# Side-chain replacements in a minibinder against an AN1-type domain

The target was an AN1-type domain-containing protein from a Dehalococcoidia bacterium, possibly a single domain of the full protein.

Target sequence: MALGCEAARALVFRCGRPAVGICRYCGRPFCGAHAARSPNGDWVCHHRPCQVRAAIRETVLLVRMRANPQNQSGLCGAPGCAVHLPGGRCGLCGQEFCPAHLNARPMVVPAGAREDGARKARLYFCDDCVSLVDRYRLLTLPETV

Starting binder, 72 residues: MSREERALERFGKSVLRMRGVDVDEVSVSVRRAFDGDLEATFVDEDGDVVAEFIEFPDLPIGFFFERLRRRR

Predicted structure:
């Protein structure tokens, strides 16, 4: 029996077309109208959480590939930067950058392994990762309602 | 429910309280997603998703918060 596309706007409606792949992030089957193949070969469905996960992973992989040779040579991970490490680590991709290539953002992070809840922190992100943080509002303090 | 799942639930509730949400009026479910991520979904009385929180095990820090707008 072929798998049916599980695309929905609400919990009560399903697309039902024959699935062409399984979304890497949610594990549900989707047809070609409700999922696309990413550059790294994964199927990713159209649902926003899965699209955000895909964007994060793809950007982090790209930044790591660019920054790693420079970090291995003792330099800031920004393209063409010749500033020597140590610097700070990007809070998303984990590579090292000089202060000129780190961008501060107020964040809400887990309080710790043994603590309940959340705490506020100031984290730093490289230029590419800070764009993701801003675009998708990752780990940011909520606005006053 | 595992220790990690309880921690994500408490984290999500704390964030929702910071945003002014009455967490007593939402229900939560926590599950491990297909790719191994933990997901906490908060749903209001009408069945609408208010927020999703996702922990990414392969990143240094990785909670995602999405606030859904009212449908009306």
């Amino acid at each position: 029996m072929a798998l049916g596309c599980e695309a929905a706007r609400a919990l009560v409606f399903r697309c039902g077309r024959p699935a062409v792949g399984i979304c890497r992030y949610c594990g549900r089957p989707f047809c070609g109208a409700h999922a696309a193949r990413s550059p790294n070969g994964d199927w990713v469905c159209h649902h926003r959480p899965c699209q955000v996960r895909a964007a994060i992973r793809e950007t982090v992989l790209l930044v790591r590939m660019r920054a790693n040779p420079q970090n291995q040579s003792g330099l800031c991970g920004a393209p063409g930067c010749a500033v020597h490490l140590p610097g700070g680590r990007c809070g998303l991709c984990g590579q090292e950058f000089c202060p000129a290539h780190l961008n501060a953002r107020p964040m809400v992070v887990p309080a710790g392994a043994r603590e309940d809840g959340a705490r506020k922190a100031r984290l730093y992100f490289c230029d590419d990762c800070v764009s993701l943080v801003d675009r998708y509002r990752l780990l940011t303090l909520p606005e006053t309602v | 429910m595992s220790r990690e799942e309880r921690a994500l639930e408490r984290f999500g509730k704390s964030v929702l309280r910071m945003r002014g949400v009455d967490v007593d009026e939402v229900s939560v479910s926590v599950r491990r997603a297909f790719d191994g991520d933990l997901e906490a979904t908060f749903v209001d009385e009408d069945g609408d998703v208010v927020a999703e929180f996702i922990e990414f095990p392969d990143l240094p820090i990785g909670f995602f918060f999405e606030r859904l707008r009212r449908r009306r």

The target's site combined basic and hydrophobic surfaces. One helix presented Arg53 and Arg57 alongside Val52, Ile56 and Val60. The site also took in strand residues Val108 to Pro110 and Ala118, and loops bearing Tyr25, Leu92, Leu138 and Leu139.

All structures and binding effects described here were computed, and experiments might show otherwise. Each round made replacements in the best binder so far, called the baseline.

## Round 1: Phe56 to Ile

Replacing Phe56 with Ile seemed, in the prediction, to diminish affinity. From a binder loop, the phenyl ring had rested against target Arg53 and Ile56, whereas the variant could not be placed reliably. A flat ring can cover both an arginine's long side chain and a neighbouring aliphatic group, which the shorter, branched isoleucine perhaps could not. Phe56 was retained.

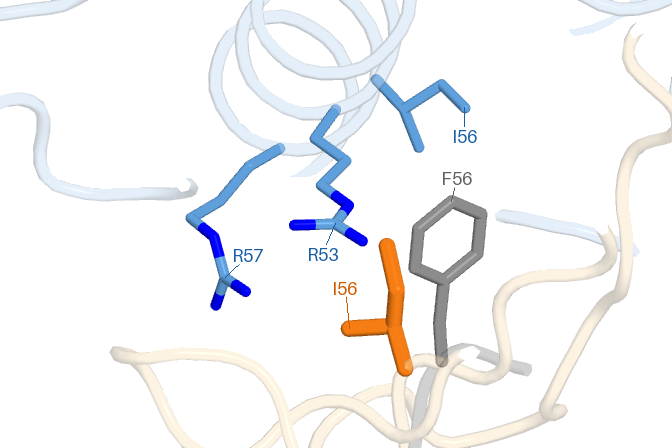
Phe56 to Ile near target Arg53, Ile56 and Arg57, with the old side chain gray, the new one orange and target residues blue. In every panel, a dashed line is a polar contact in that particular model; some don't hold up in repeat predictions, and the text doesn't count them.

## Round 2: Glu39 to Pro

With Glu39 changed to Pro, the modelled interface was likely worse than the baseline's. Glu39, in the binder's second strand, had formed a salt bridge with target Arg53; the variant gave no dependable binding geometry. Proline removes both the charge and the backbone NH used in strand pairing, so either loss could have been responsible. The replacement was discarded.

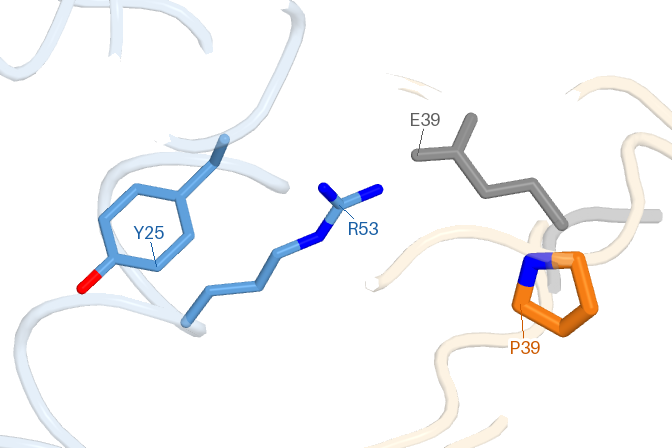
Glu39 to Pro, laid onto the earlier design's pose, with target Tyr25 and Arg53.

## Round 3: Ala33 to Lys, Asp58 to Asn and Phe65 to Leu

This variant was predicted to be affinity-lowering and was dropped. Binder Asp58 had paired with target Arg57, while Ala33 had only grazed target Tyr25 and Arg53, and Phe65 target Tyr136 and Arg137. The new complex was too uncertain to interpret. Removing an acid and adding a base beside arginines would be unfavourable electrostatically, although no single replacement could be blamed.

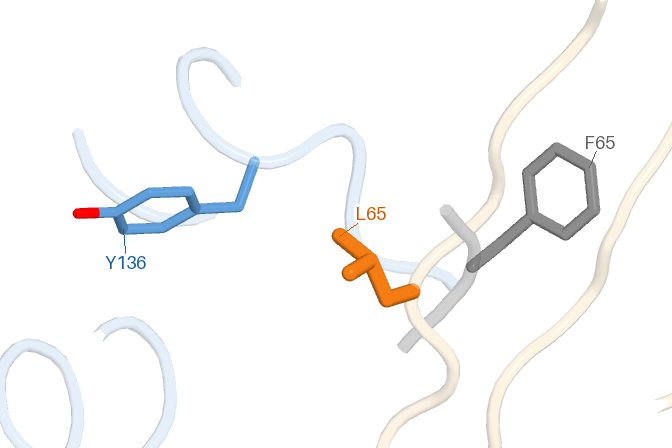
Phe65 to Leu beside target Tyr136.

## Round 4: Gly62 to Ile

With Gly62 replaced by Ile, the baseline was expected to be matched as a binder. The glycine, in the fourth strand, had no persistent target contact, and isoleucine merely brushed target Leu138. Meanwhile, binder Phe63 lost its packing with target Leu139, and binder Glu66 with target Arg48. The added hydrophobic bulk apparently found little to bury, and the baseline stood.

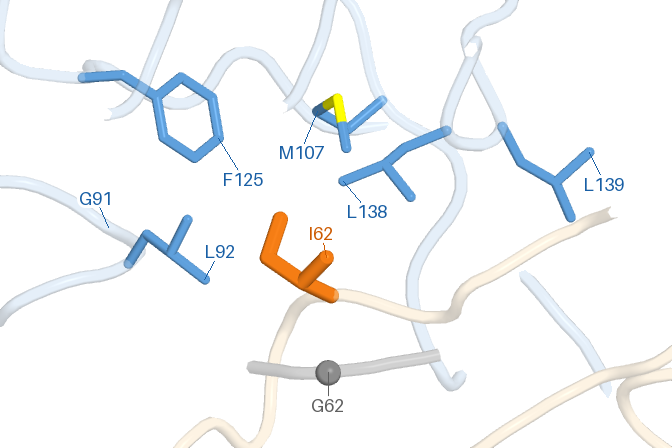
Gly62 to Ile among target Gly91, Leu92, Met107, Phe125, Leu138 and Leu139.

## Round 5: Arg19 to Tyr, Phe34 to Asp and Phe63 to Ala

This variant's computed affinity probably sank below the baseline. Binder Arg19 had touched target Pro142, Phe34 had lain against target Gly27, and Phe63 against target Pro110 and Leu139. No convincing arrangement emerged afterwards. Removing two rings sacrificed considerable nonpolar surface, a plausible cause, but the effects were not separated. None of the replacements was kept.

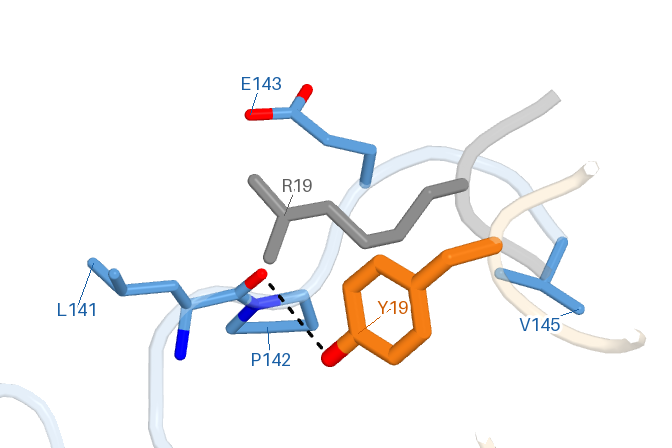
Arg19 to Tyr near target Leu141, Pro142, Glu143 and Val145.

## Round 6: Arg19 to Tyr

Relative to the baseline, Arg19 to Tyr alone gave an equivalent predicted binder. This helix position exchanged its contact with target Pro142 for a glancing one with target Val108. Binder Phe11 lost target Gly117, and binder Arg31 approached the like-charged target Arg53. Arg19 stayed, but its apparent dispensability suggested that the previous round's decline involved Phe34, Phe63 or both.

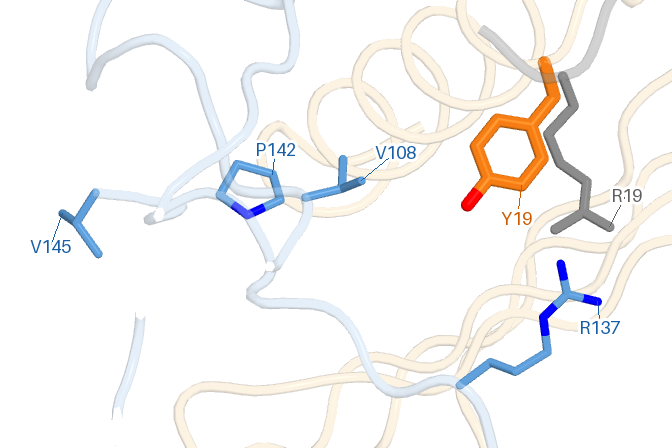
Arg19 to Tyr with target Val108, Arg137, Pro142 and Val145.

## Round 7: Phe11 to Leu, Ser14 to Asp and Phe56 to Leu

Together, these replacements seemed to weaken modelled binding, and they were rejected. On the binder's helix, Phe11 had covered target Val108 to Pro110 and, with Ser14, target Gly117 and Ala118. Phe56 had met target Arg53 and Ile56. The variant's position on the target was unresolved. Losing the ring at position 56 echoed round 1, though a carboxylate at the close-fitting position 14 might also have been costly.

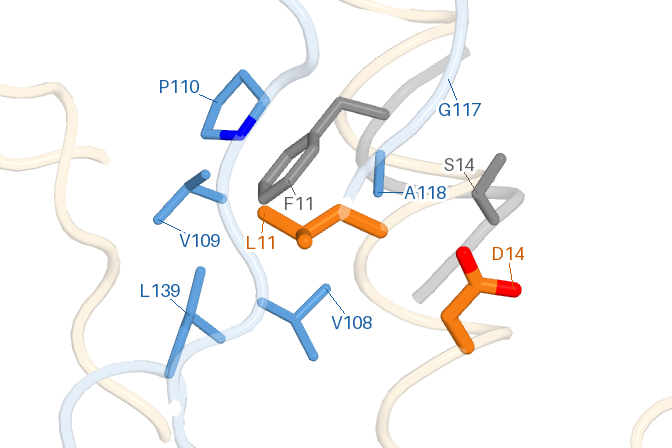
Phe11 to Leu and Ser14 to Asp opposite target Val108 to Pro110, Gly117, Ala118 and Leu139.

## Round 8: Pro57 to Asn, Phe63 to Leu and Phe64 to Leu

The predicted interface of this variant was likely far better than the baseline's, and all three replacements were carried forward. The binder shifted on the target. In its fourth strand, Phe63 had contacted target Pro110 and Leu139, but Leu63 nestled against target Val52, Ile56 and Leu138. Phe64 had occupied much of that patch, at target Val52 and Leu138, whereas Leu64 only skimmed target Leu139. Binder Asn57 lightly touched target Arg57, where proline had made no lasting contact.

Elsewhere, binder Phe11 and Glu55 gained target Leu141. Binder Phe11, Arg19 and Glu66 lost their packing with target Gly117, Pro142 and Arg48, respectively, and Arg19 neared target Arg137. Smaller side chains and a less constrained loop may have let the strand reseat, but the credit belonged to the combination.

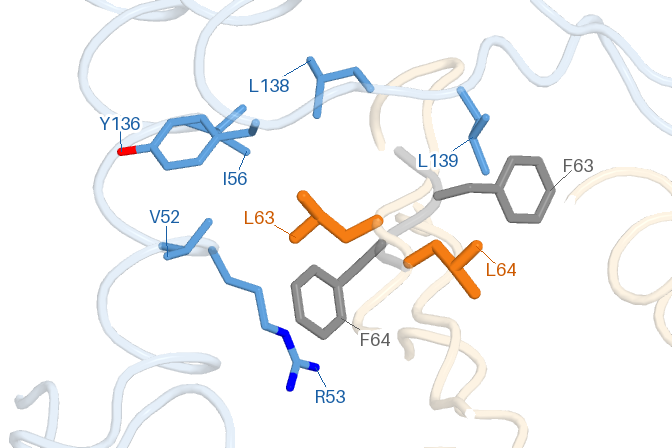
Phe63 to Leu and Phe64 to Leu, with the old binder laid onto the new pose, near target Val52, Ile56, Leu138 and Leu139.

## Round 9: Phe65 to Val

The Phe65 to Val variant was classed by the prediction as affinity-lowering. In the shifted pose, this fourth-strand ring lay against target Pro49, while valine maintained no contact. Aromatic rings stack well on proline, and valine was probably too short to reach it. Phe65 remained.

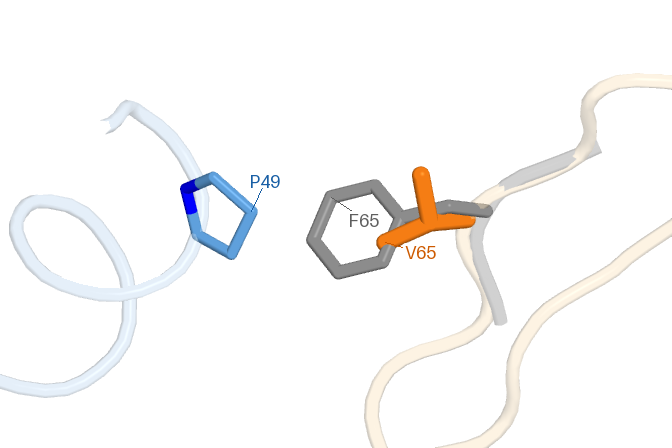
Phe65 to Val beside target Pro49.

## Round 10: Gly62 to Ile

With Gly62 replaced by Ile in the current design, the baseline was expected to be outperformed. The glycine now shared a backbone hydrogen bond with target Leu139. Isoleucine preserved it and added side-chain packing with target Leu139 and Leu141, although binder Phe11 lost target Leu141 and binder Met18 lost target Val108.

The same replacement had been neutral in round 4. The intervening shift had presumably brought this position within reach of the two leucines, where a hydrophobic, strand-favouring residue was useful. Ile62 entered the baseline.

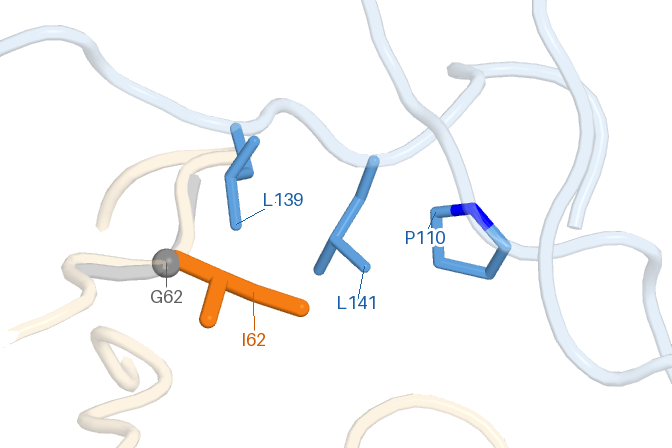
Gly62 to Ile with target Pro110, Leu139 and Leu141.

## Round 11: Phe11 to Leu

The computed affinity of the Phe11 to Leu variant probably stayed level with the baseline. The helix-borne ring had spanned target Val108, Val109, Pro110, Ala118 and Leu139, whereas leucine retained only Pro110. The contacts did not explain why so much could be lost at no evident cost. Phe11 was kept, though its ring appeared dispensable here.

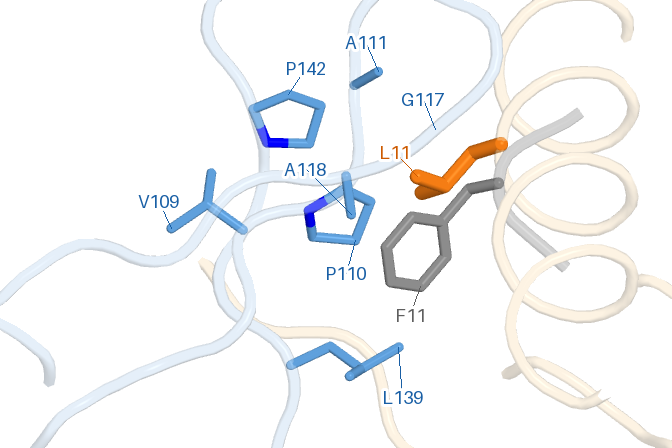
Phe11 to Leu near target Val109, Pro110, Gly117, Ala118 and Leu139.

## Round 12: Asp37 to Ser

Compared with the baseline, Asp37 to Ser made a poorer predicted binder. From the second strand, the aspartate had lain against target Arg53 and formed salt bridges with both it and target Arg57. Serine offered only a hydrogen bond to Arg53. A neutral hydroxyl was probably a weak substitute for a carboxylate shared between two arginines, and Asp37 was retained.

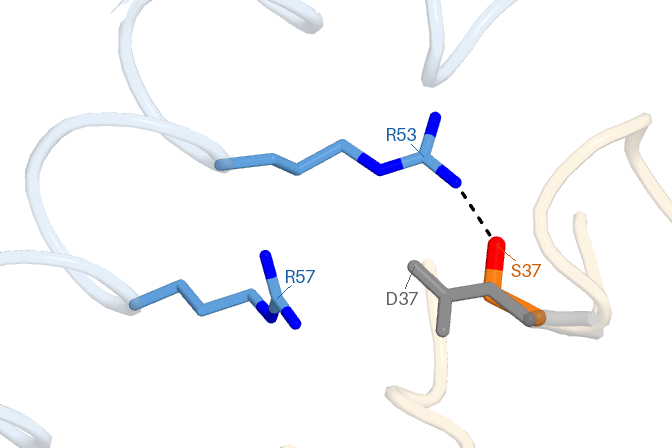
Asp37 to Ser facing target Arg53 and Arg57.

## Round 13: Phe56 to Leu, Leu59 to Gly and Pro60 to Phe

These loop replacements seemed to diminish predicted affinity greatly and were discarded. Binder Phe56 had contacted target Arg53, Ile56 and Arg57, and Leu59 target Val60; neither successor held a contact. Phe60 reached target Gly91, Leu92, Phe125 and Leu139, but lacked the backbone hydrogen bond that Pro60 had made with target Leu141.

Binder Asp35 and Asp37 also lost salt bridges to target Arg57 and Arg53, respectively. New packing by binder Phe60, Ile62 and Met18 apparently could not offset the loosened hold on the target helix.

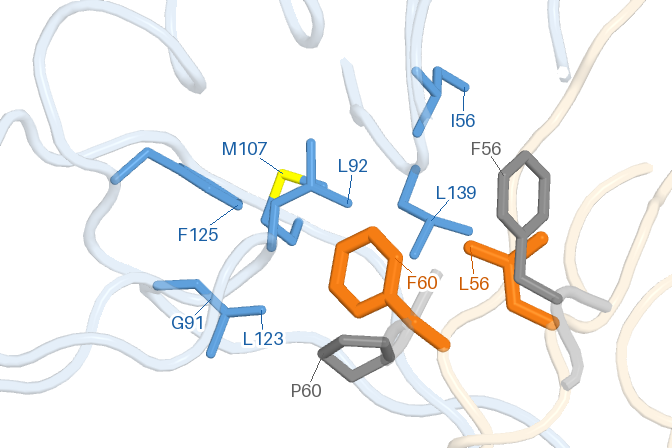
Pro60 to Phe and Phe56 to Leu with target Ile56, Gly91, Leu92, Phe125 and Leu139.

## Round 14: Phe11 to Tyr, Asp37 to Tyr and Ile62 to Tyr

With these tyrosines, the modelled interface was likely far worse than the baseline's, which remained in place. No trustworthy complex was obtained. Binder Phe11 and Ile62 had occupied hydrophobic surroundings around target Leu139, and Asp37 had bridged target Arg53 and Arg57. Losing that acid was consistent with round 12, but crowding or buried hydroxyls could also have contributed.

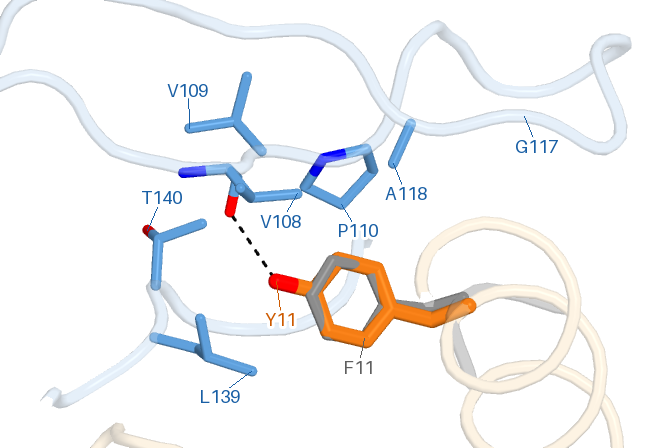
Phe11 to Tyr near target Val108 to Pro110, Ala118 and Leu139.

## Round 15: Asp35 to Asn

The Asp35 to Asn variant was predicted to be affinity-enhancing and became the baseline. This loop residue kept its packing with target Arg24 and Tyr25, but traded salt bridges with target Arg53 and Arg57 for a hydrogen bond to Arg53. Elsewhere, binder Arg10 gained a salt bridge with target Asp116, and binder Pro60 a backbone hydrogen bond to target Thr140.

With binder Asp37, Glu39 and Asp58 already serving those arginines, another charge may have been redundant, and an amide is cheaper to desolvate. The distant gains may equally have mattered.

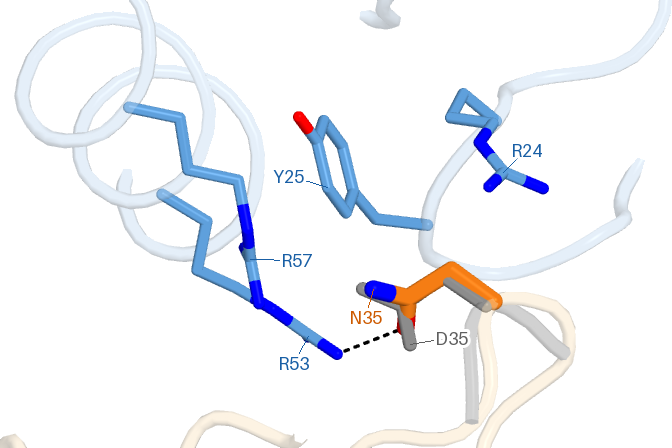
Asp35 to Asn among target Arg24, Tyr25, Arg53 and Arg57.

## Round 16: Leu59 to Gly

With Leu59 replaced by Gly, the baseline was expected to remain much the better binder. The loop leucine had fitted among target Arg57, Val60 and Leu92, none of which glycine engaged. Binder Pro60 also lost target Leu92 and Thr140, and binder Phe34 lost target Arg24. Leu59, which was kept, therefore appeared to anchor the loop, and its removal could account for much of the decline in round 13.

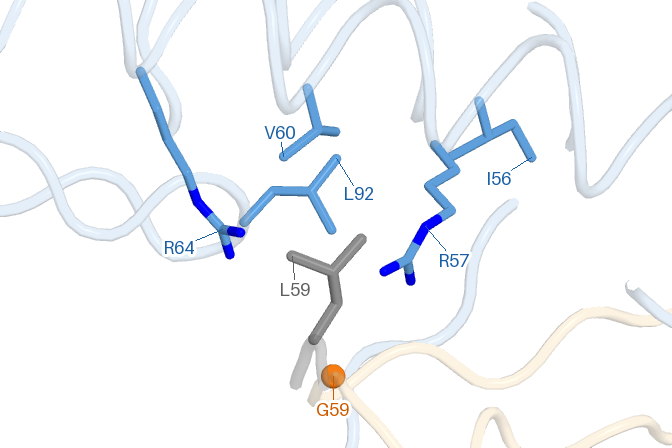
Leu59 to Gly with target Ile56, Arg57, Val60, Arg64 and Leu92.

## Round 17: Ala33 to Met, Asp37 to Trp and Ile61 to Val

This variant's computed affinity probably fell far below the baseline, and it was set aside. Binder Ala33 had lain at the margin of target Tyr25 and Arg53, Asp37 had paired with target Arg53 and Arg57, and Ile61 had contacted target Leu92 and Leu138. The variant found no well-defined placement. Loss of the carboxylate was again a candidate cause, alongside added bulk near target Arg53 and reduced packing at position 61.

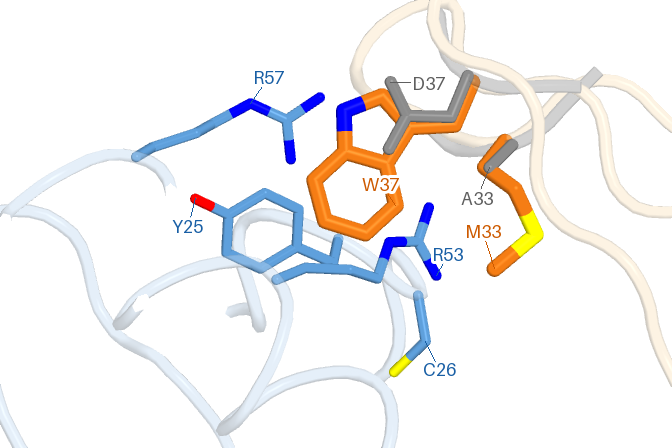
Asp37 to Trp and Ala33 to Met, laid onto the earlier design's pose, with target Tyr25, Cys26, Arg53 and Arg57.

## Round 18: Phe11 to Tyr, Phe34 to Lys and Asn35 to Gln

Against the baseline, these replacements made a poorer predicted binder and were not adopted. Of its former target partners, position 11 kept only Pro110 and Leu139. Lys34 abandoned the ring's contacts with target Ile22, Arg24 and Gly27, and Gln35 retained target Tyr25 but lost Arg24 and Arg53. Binder Asn57 gained a hydrogen bond to target Arg57, while Pro60 lost its bond to target Thr140. Lysine plausibly suited this basic surface badly, although its effect was not isolated.

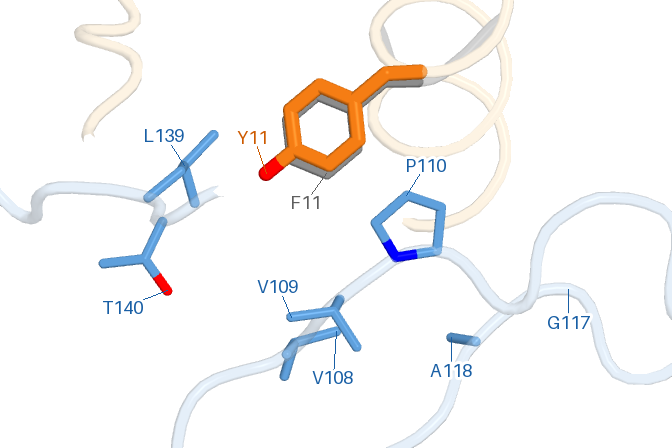
Phe11 to Tyr opposite target Val108 to Pro110, Ala118, Leu139 and Thr140.

## The final design and the target's preferences

The best design came from round 15 and combined Asp35 to Asn, Pro57 to Asn, Gly62 to Ile, Phe63 to Leu and Phe64 to Leu. It was predicted to bind far better than the starting binder, with a confidently modelled interface.

Final binder: MSREERALERFGKSVLRMRGVDVDEVSVSVRRAFNGDLEATFVDEDGDVVAEFIEFNDLPIILLFERLRRRR

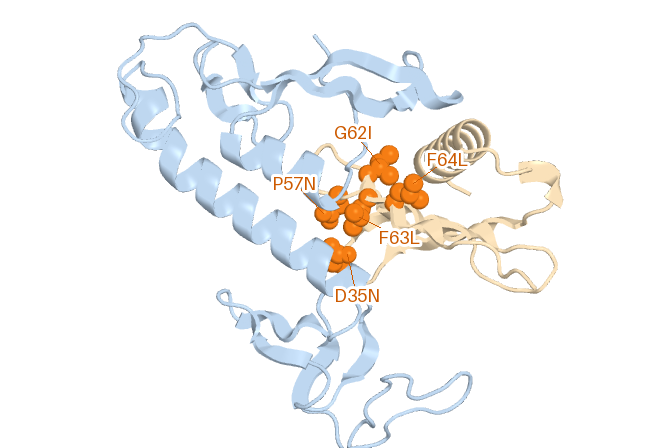
The final complex, with the target pale blue, the binder pale orange and side chains differing from the start as orange spheres.

The predictions favoured a hydrophobic loop and strand along the target's helix and leucine-rich loops. Binder position 56 preferred an aromatic ring against target Arg53 and Ile56, position 59 a leucine against target Val60 and Leu92, and position 65 a ring reaching target Pro49. Leucines at binder positions 63 and 64 were favoured jointly with Asn57. In the resulting pose, binder Pro60 and Ile62 formed backbone hydrogen bonds with target Leu141 and Leu139, and isoleucine added useful packing.

Around target Arg53 and Arg57, the predictions favoured well-placed acids: binder Asp37 most clearly, with Glu39 and Asp58 less cleanly tested. At binder position 35, a neutral amide did better. The binder's helix appeared more tolerant, accepting Leu11 and, in the earlier pose, Tyr19.

The predictions argued against glycine at binder position 59, smaller branched residues at 56 or 65, proline at 39 and loss of the acid at 37. Charged substitutes for Phe34 and lysines near the target's arginines also looked unfavourable, though only in combination with other replacements.